# Editing a minibinder against an MBL fold metallo-hydrolase

The target is an MBL fold metallo-hydrolase from Caldicellulosiruptor.

Target sequence: MFFKCIEVGDILTNCYIFGEKEVVIIDPGDDATKIESVIVENKLVPCAILLTHGHFDHILGCHYLKQRFKLPIYAHENEKEILLNPAYNLSYIVGCEVTINCDGYFKEGDVLEFGDLSFKVIHTPGHTPGSSCFLYGSNILFSGDTLFKDSYGRCDLPLGDERQIFESIKNKLLTLPKSTKVYPGHGIPTTIGDELKNF

Starting binder: DEELRRWEEFARALVAYFRKVLERRGLSPEEIDEFAEELEERFLEAAERNGVSERVIDELEDIFYDLLREAIRAHQ

None of these binders has been made or assayed, so every structure and effect on binding is a prediction.

## Helix 1 and the target's Arg154 to Pro158 loop

Step 1 combines F10P and R42N. The binder's Phe10, on helix 1, sits among the target's Leu90, Ile93, Leu157 and Pro158. Its Arg42, on helix 2, hydrogen-bonds to the backbone of target Tyr92 and lies against that residue, Ile93 and Gly95. The pair ranks worse than the start, which remains the parent sequence. No reliable pose emerges, and the loss cannot be assigned to either edit.

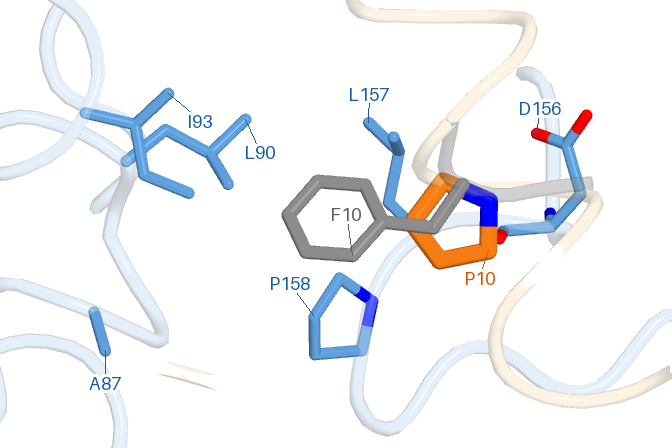
F10P is overlaid on the earlier pose near target Leu90, Ile93, Leu157 and Pro158, with the old side chain gray, the new one orange and target residues blue. Only one of the repeated predictions is pictured each time, with dashes for its possible hydrogen bonds; the text goes by what most predictions agree on, which may be fewer bonds.

Step 2 makes A16D on helix 1, where the alanine has no lasting contact with the target. The edit is computed to be favorable and enters the parent sequence. Asp16 forms a salt bridge with target Arg154, and this added charge pair probably explains the gain.

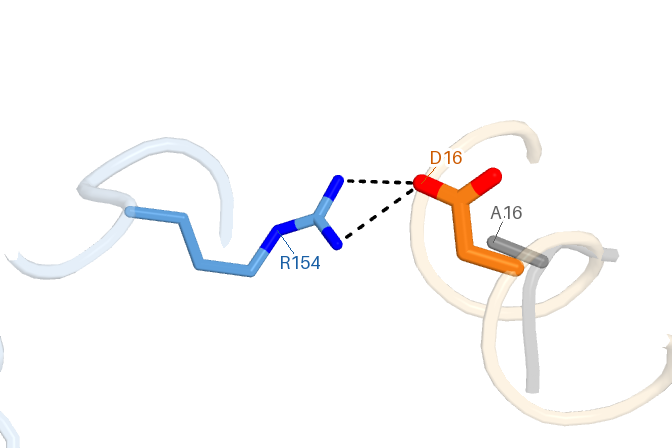
A16D is shown beside target Arg154.

Step 3 tries F10P alone, replacing the ring that lies among target Leu90, Ile93, Leu157 and Pro158. It ranks far worse. The binder cannot be placed with confidence, plausibly because proline both removes a large nonpolar surface and lacks the backbone NH that a helix needs.

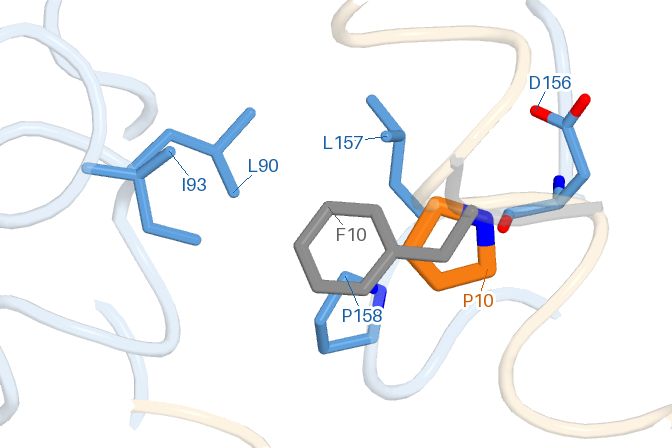
F10P is overlaid on the earlier pose among target Leu90, Ile93, Leu157 and Pro158.

## Around target Ile93

Step 4 introduces A46F on helix 2, where the alanine touches only target Ile93. This ranks better and is kept. Phe46 retains that contact and also reaches target Ala87, Tyr88 and Pro158, so the ring likely covers nonpolar surface that a methyl group leaves open.

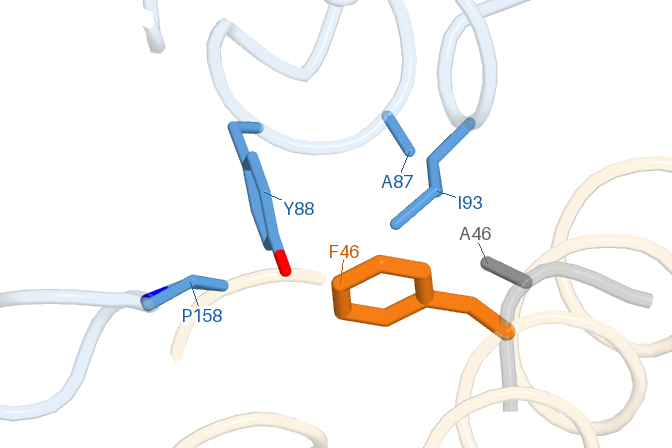
A46F appears with target Ala87, Tyr88, Ile93 and Pro158.

Step 5, F10Y, adds a hydroxyl to the ring resting on target Leu90, Ile93, Leu157 and Pro158. The change is computed to be strongly unfavorable. Tyr10 gains a hydrogen bond to the backbone of target Ala87 but loses contact with Leu157. Making room for the hydroxyl may shift the ring, at a cost that the new bond does not repay.

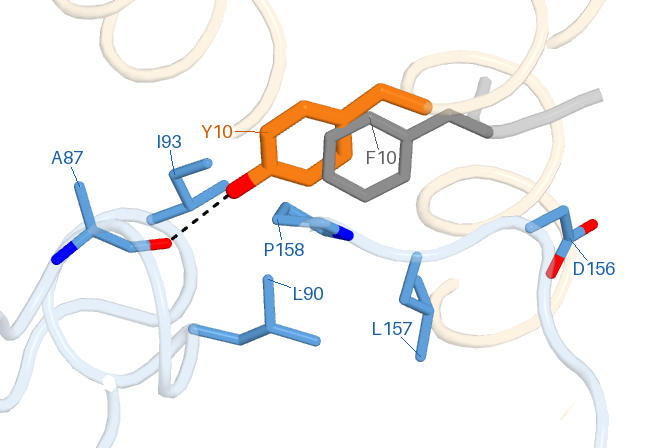
F10Y is drawn among target Ala87, Leu90, Ile93, Leu157 and Pro158.

Step 6 pairs K20E with F46M. On helix 1, Lys20 leans on target Ile11, while the binder's Phe46 covers target Ala87, Tyr88, Ile93 and Pro158. The variant ranks worse and is dropped. Glu20 still touches target Ile11, but Met46 reaches only target Ala87 and Ile93. Reduced coverage is a plausible cause, though the charge reversal may also contribute.

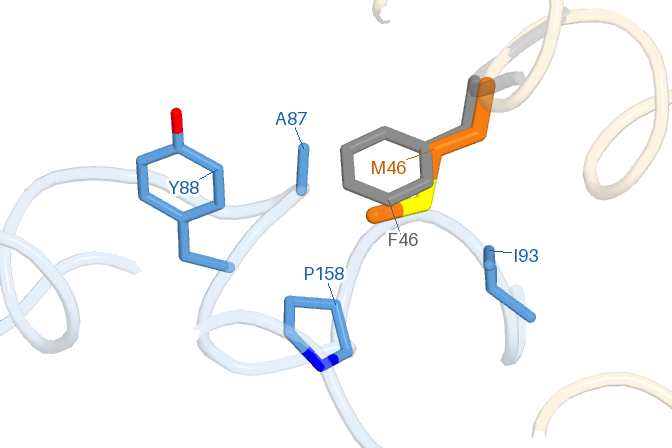
F46M is shown against target Ala87, Tyr88, Ile93 and Pro158.

## Facing target Arg154 and Asp156

Step 7 makes E9G and F10P. The binder's Glu9 lies near the like charge of target Asp156, and its neighbor Phe10 occupies the nonpolar patch. Together the edits rank far worse. Gly9 only grazes the target, and Pro10 keeps just target Pro158. Farther away, binder Tyr17 loses target Ile11 and binder Leu39 loses target Ile93, suggesting that two poor helix formers disturb the wider fit.

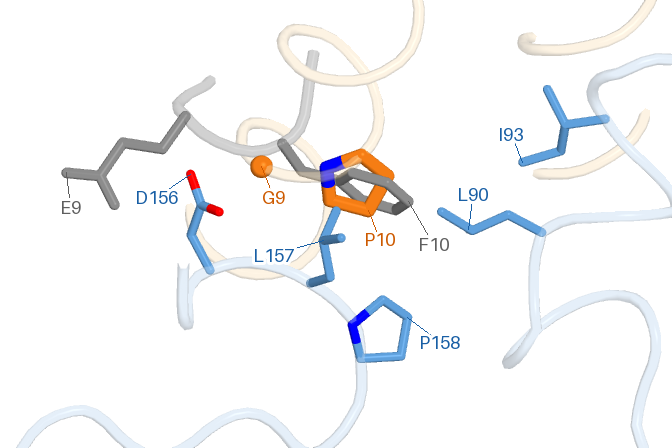
F10P and E9G appear near target Leu90, Ile93, Asp156, Leu157 and Pro158.

Step 8, E9N, neutralizes the acidic side chain near target Asp156. The ranking is essentially unchanged, and the parent sequence keeps Glu9. Asn9 rests against the target aspartate, so removing the like charge apparently buys little in this setting.

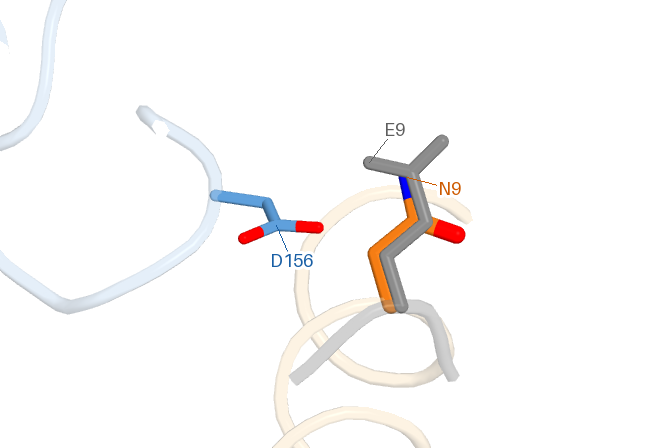
E9N is drawn next to target Asp156.

Step 9 places A13Y on helix 1, where the alanine only brushes target Arg154, Asp156 and Leu157. The result ranks better and becomes the parent sequence. Tyr13 lies against target Arg154 and Leu157, while binder Asp16 loses its salt bridge. An aromatic face suits both arginine and leucine, and this packing seems to outweigh the lost charge pair.

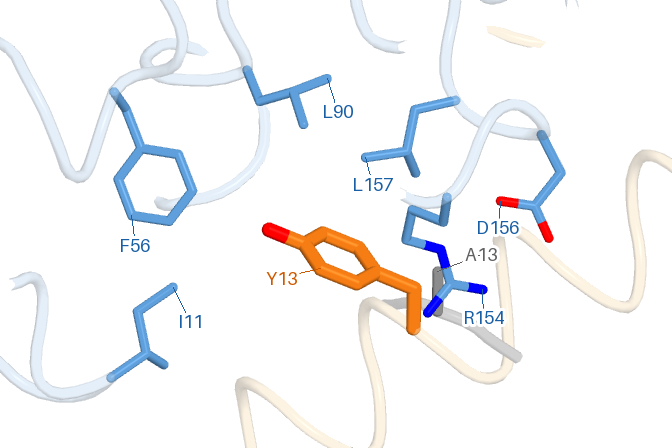
A13Y is shown with target Ile11, Phe56, Leu90, Arg154, Asp156 and Leu157.

Step 10 combines E9D and R25A. Binder Glu9 now has a backbone hydrogen bond to target Arg154 and touches target Asp156, while Arg25, in a binder loop, forms a salt bridge with target Asp10. The combination is computed to be highly unfavorable. Both the hydrogen bond and the salt bridge disappear, and Asp9 still faces a like charge. Either loss could be responsible.

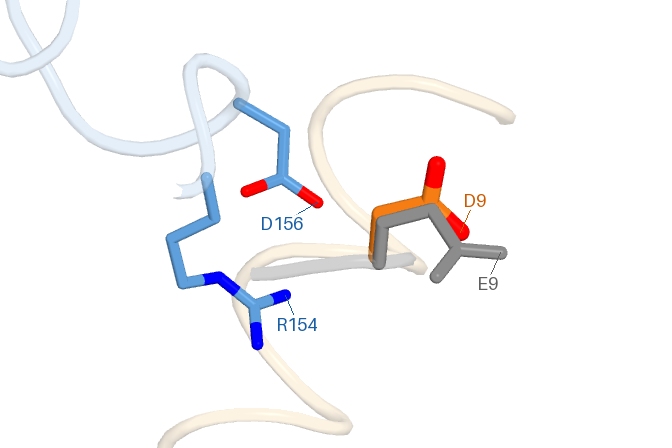
E9D appears beside target Arg154 and Asp156.

## Helix 2 along target Tyr92 and Ile93

Step 11 is F43H, at a helix 2 residue that scarcely reaches target Ile93. It ranks far worse. His43 makes no stable target contact, but so small a change at the interface does not explain the result. The phenylalanine may support the binder's own fold.

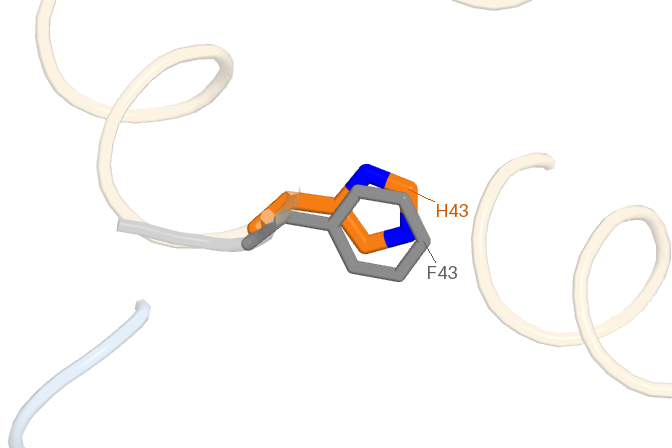
F43H is shown with no target residue near enough to draw.

Step 12 joins R6M to F46I. On helix 1, Arg6 at this point only skims target Cys155 and Asp156, while binder Phe46 spans target Ala87, Tyr88, Ile93 and Pro158. These edits are computed to be unfavorable. Met6 hardly meets the target, and Ile46 gives up target Tyr88 and Pro158, although both it and binder Glu45 gain packing against target Tyr92. As with methionine, losing the ring's reach may matter, but neither replacement is tested alone.

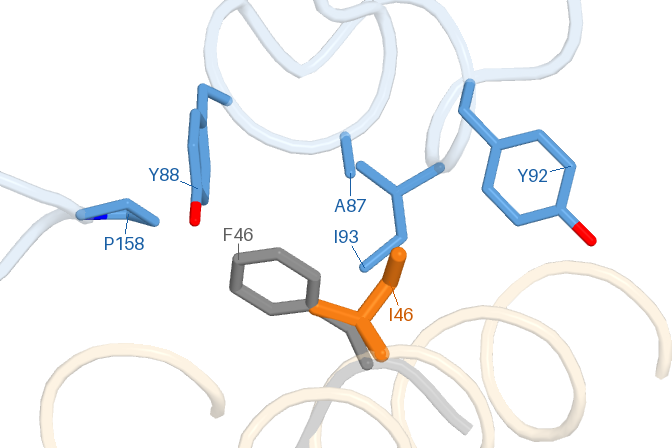
F46I is drawn with target Ala87, Tyr88, Tyr92, Ile93 and Pro158.

Step 13 couples F10P with E45N. Binder Phe10 fills its usual patch, and Glu45 on helix 2 hydrogen-bonds to target Tyr92. This variant ranks far worse than the parent sequence. Pro10 touches only target Leu157, and Asn45 loses the hydrogen bond. Given step 3, the proline could suffice to explain the drop.

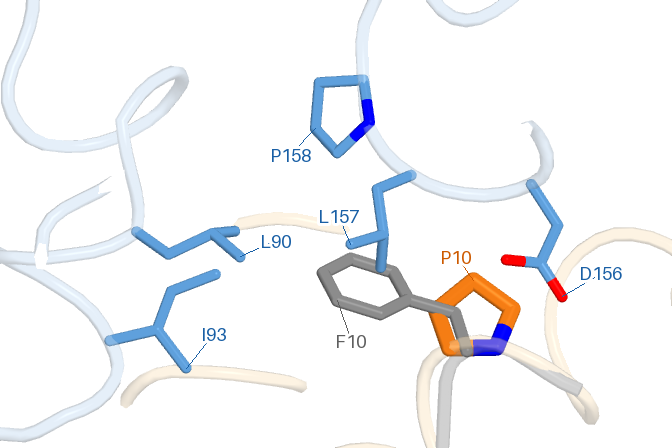
F10P appears among target Leu90, Ile93, Leu157 and Pro158.

## Along the face of helix 1

Step 14, Y13E, replaces the ring lying on target Arg154 and Leu157. The edit is computed to be very unfavorable. Glu13 forms a salt bridge with target Arg154, but loses Leu157 and comes close to the target's acidic Asp156. Lost packing and repulsion probably exceed the value of the bridge.

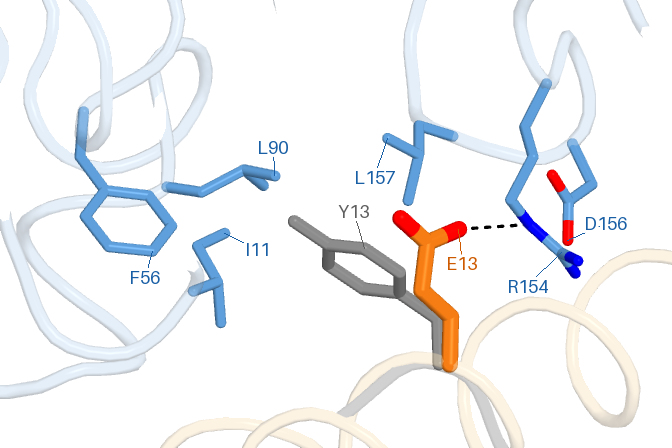
Y13E is shown with nearby target residues, including Arg154, Asp156 and Leu157.

Step 15 makes F10K, at the ring contacting target Leu90, Ile93, Leu157 and Pro158. Lysine ranks far worse. There is no trustworthy pose to inspect, but burying a charge among those nonpolar side chains is expected to be costly.

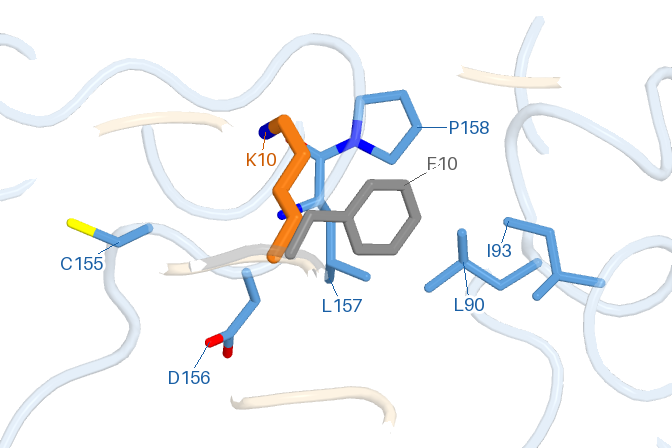
F10K is drawn near target Leu90, Ile93, Leu157 and Pro158.

Step 16 brings together E9N and K20R. Binder Glu9 sits against target Asp156, with its backbone hydrogen bond to target Arg154, and binder Lys20 rests on target Ile11. The pair ranks better and is carried forward. Asn9 gives up the Arg154 bond but hydrogen-bonds to target Asp156, Arg20 keeps the Ile11 contact, and binder Asn50 regains a hydrogen bond to target Tyr88. Exchanging repulsion for a hydrogen bond may help, but E9N alone makes little difference in the earlier parent sequence of step 8, so neither edit can take sole credit.

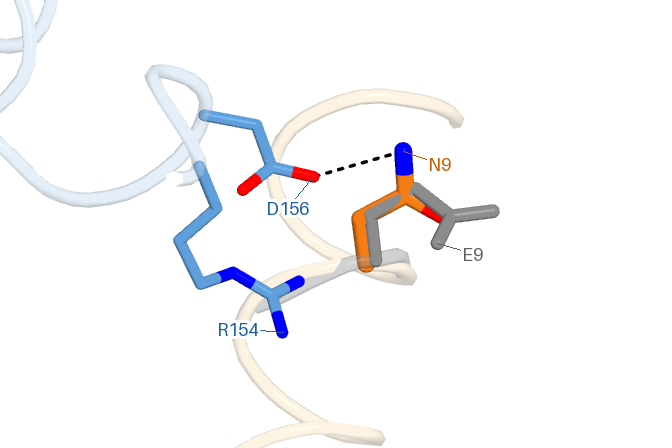
E9N appears with target Arg154 and Asp156.

## The whole interface

The best design comes from step 16, carries E9N, A13Y, A16D, K20R and A46F, and ranks far better than the start, with a confidently predicted interface.

Final binder: DEELRRWENFARYLVDYFRRVLERRGLSPEEIDEFAEELEERFLEFAERNGVSERVIDELEDIFYDLLREAIRAHQ

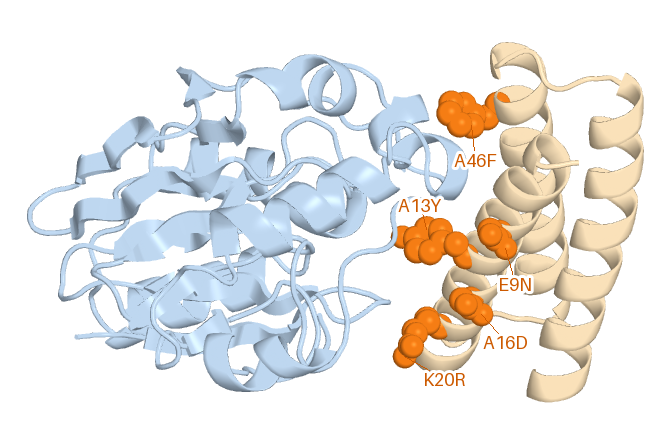
The final complex shows the target in pale blue and the binder in pale orange, with side chains that differ from the start as orange spheres.

The predictions favor a binder that covers the target's nonpolar surface with aromatic rings: phenylalanine at position 10 against target Leu90, Ile93, Leu157 and Pro158, phenylalanine at 46 reaching target Ala87, Tyr88, Ile93 and Pro158, and tyrosine at 13 against target Arg154 and Leu157. They also favor keeping binder Phe43, despite its slight contact. Binder Leu14 and Leu39 meet target Ile93, and binder Tyr17 meets target Phe56 and Val94, though no edit tests them.

Around this center, the favored design uses complementary polar groups, with binder Asn9 facing target Asp156, binder Arg25 facing target Asp10, and binder Arg42 and Glu45 bonding to target Tyr92. Its Arg20 lies along target Ile11. Support for these choices comes from paired edits and is less certain. Aspartate at 16 helps when introduced, but its salt bridge does not survive the arrival of Tyr13.

The predictions disfavor proline, lysine or even tyrosine at binder position 10, glutamate at 13, histidine at 43 and, more tentatively, nonaromatic side chains at 46. At positions 10 and 13, a new hydrogen bond or salt bridge appears to be a poor trade for a ring that already fits.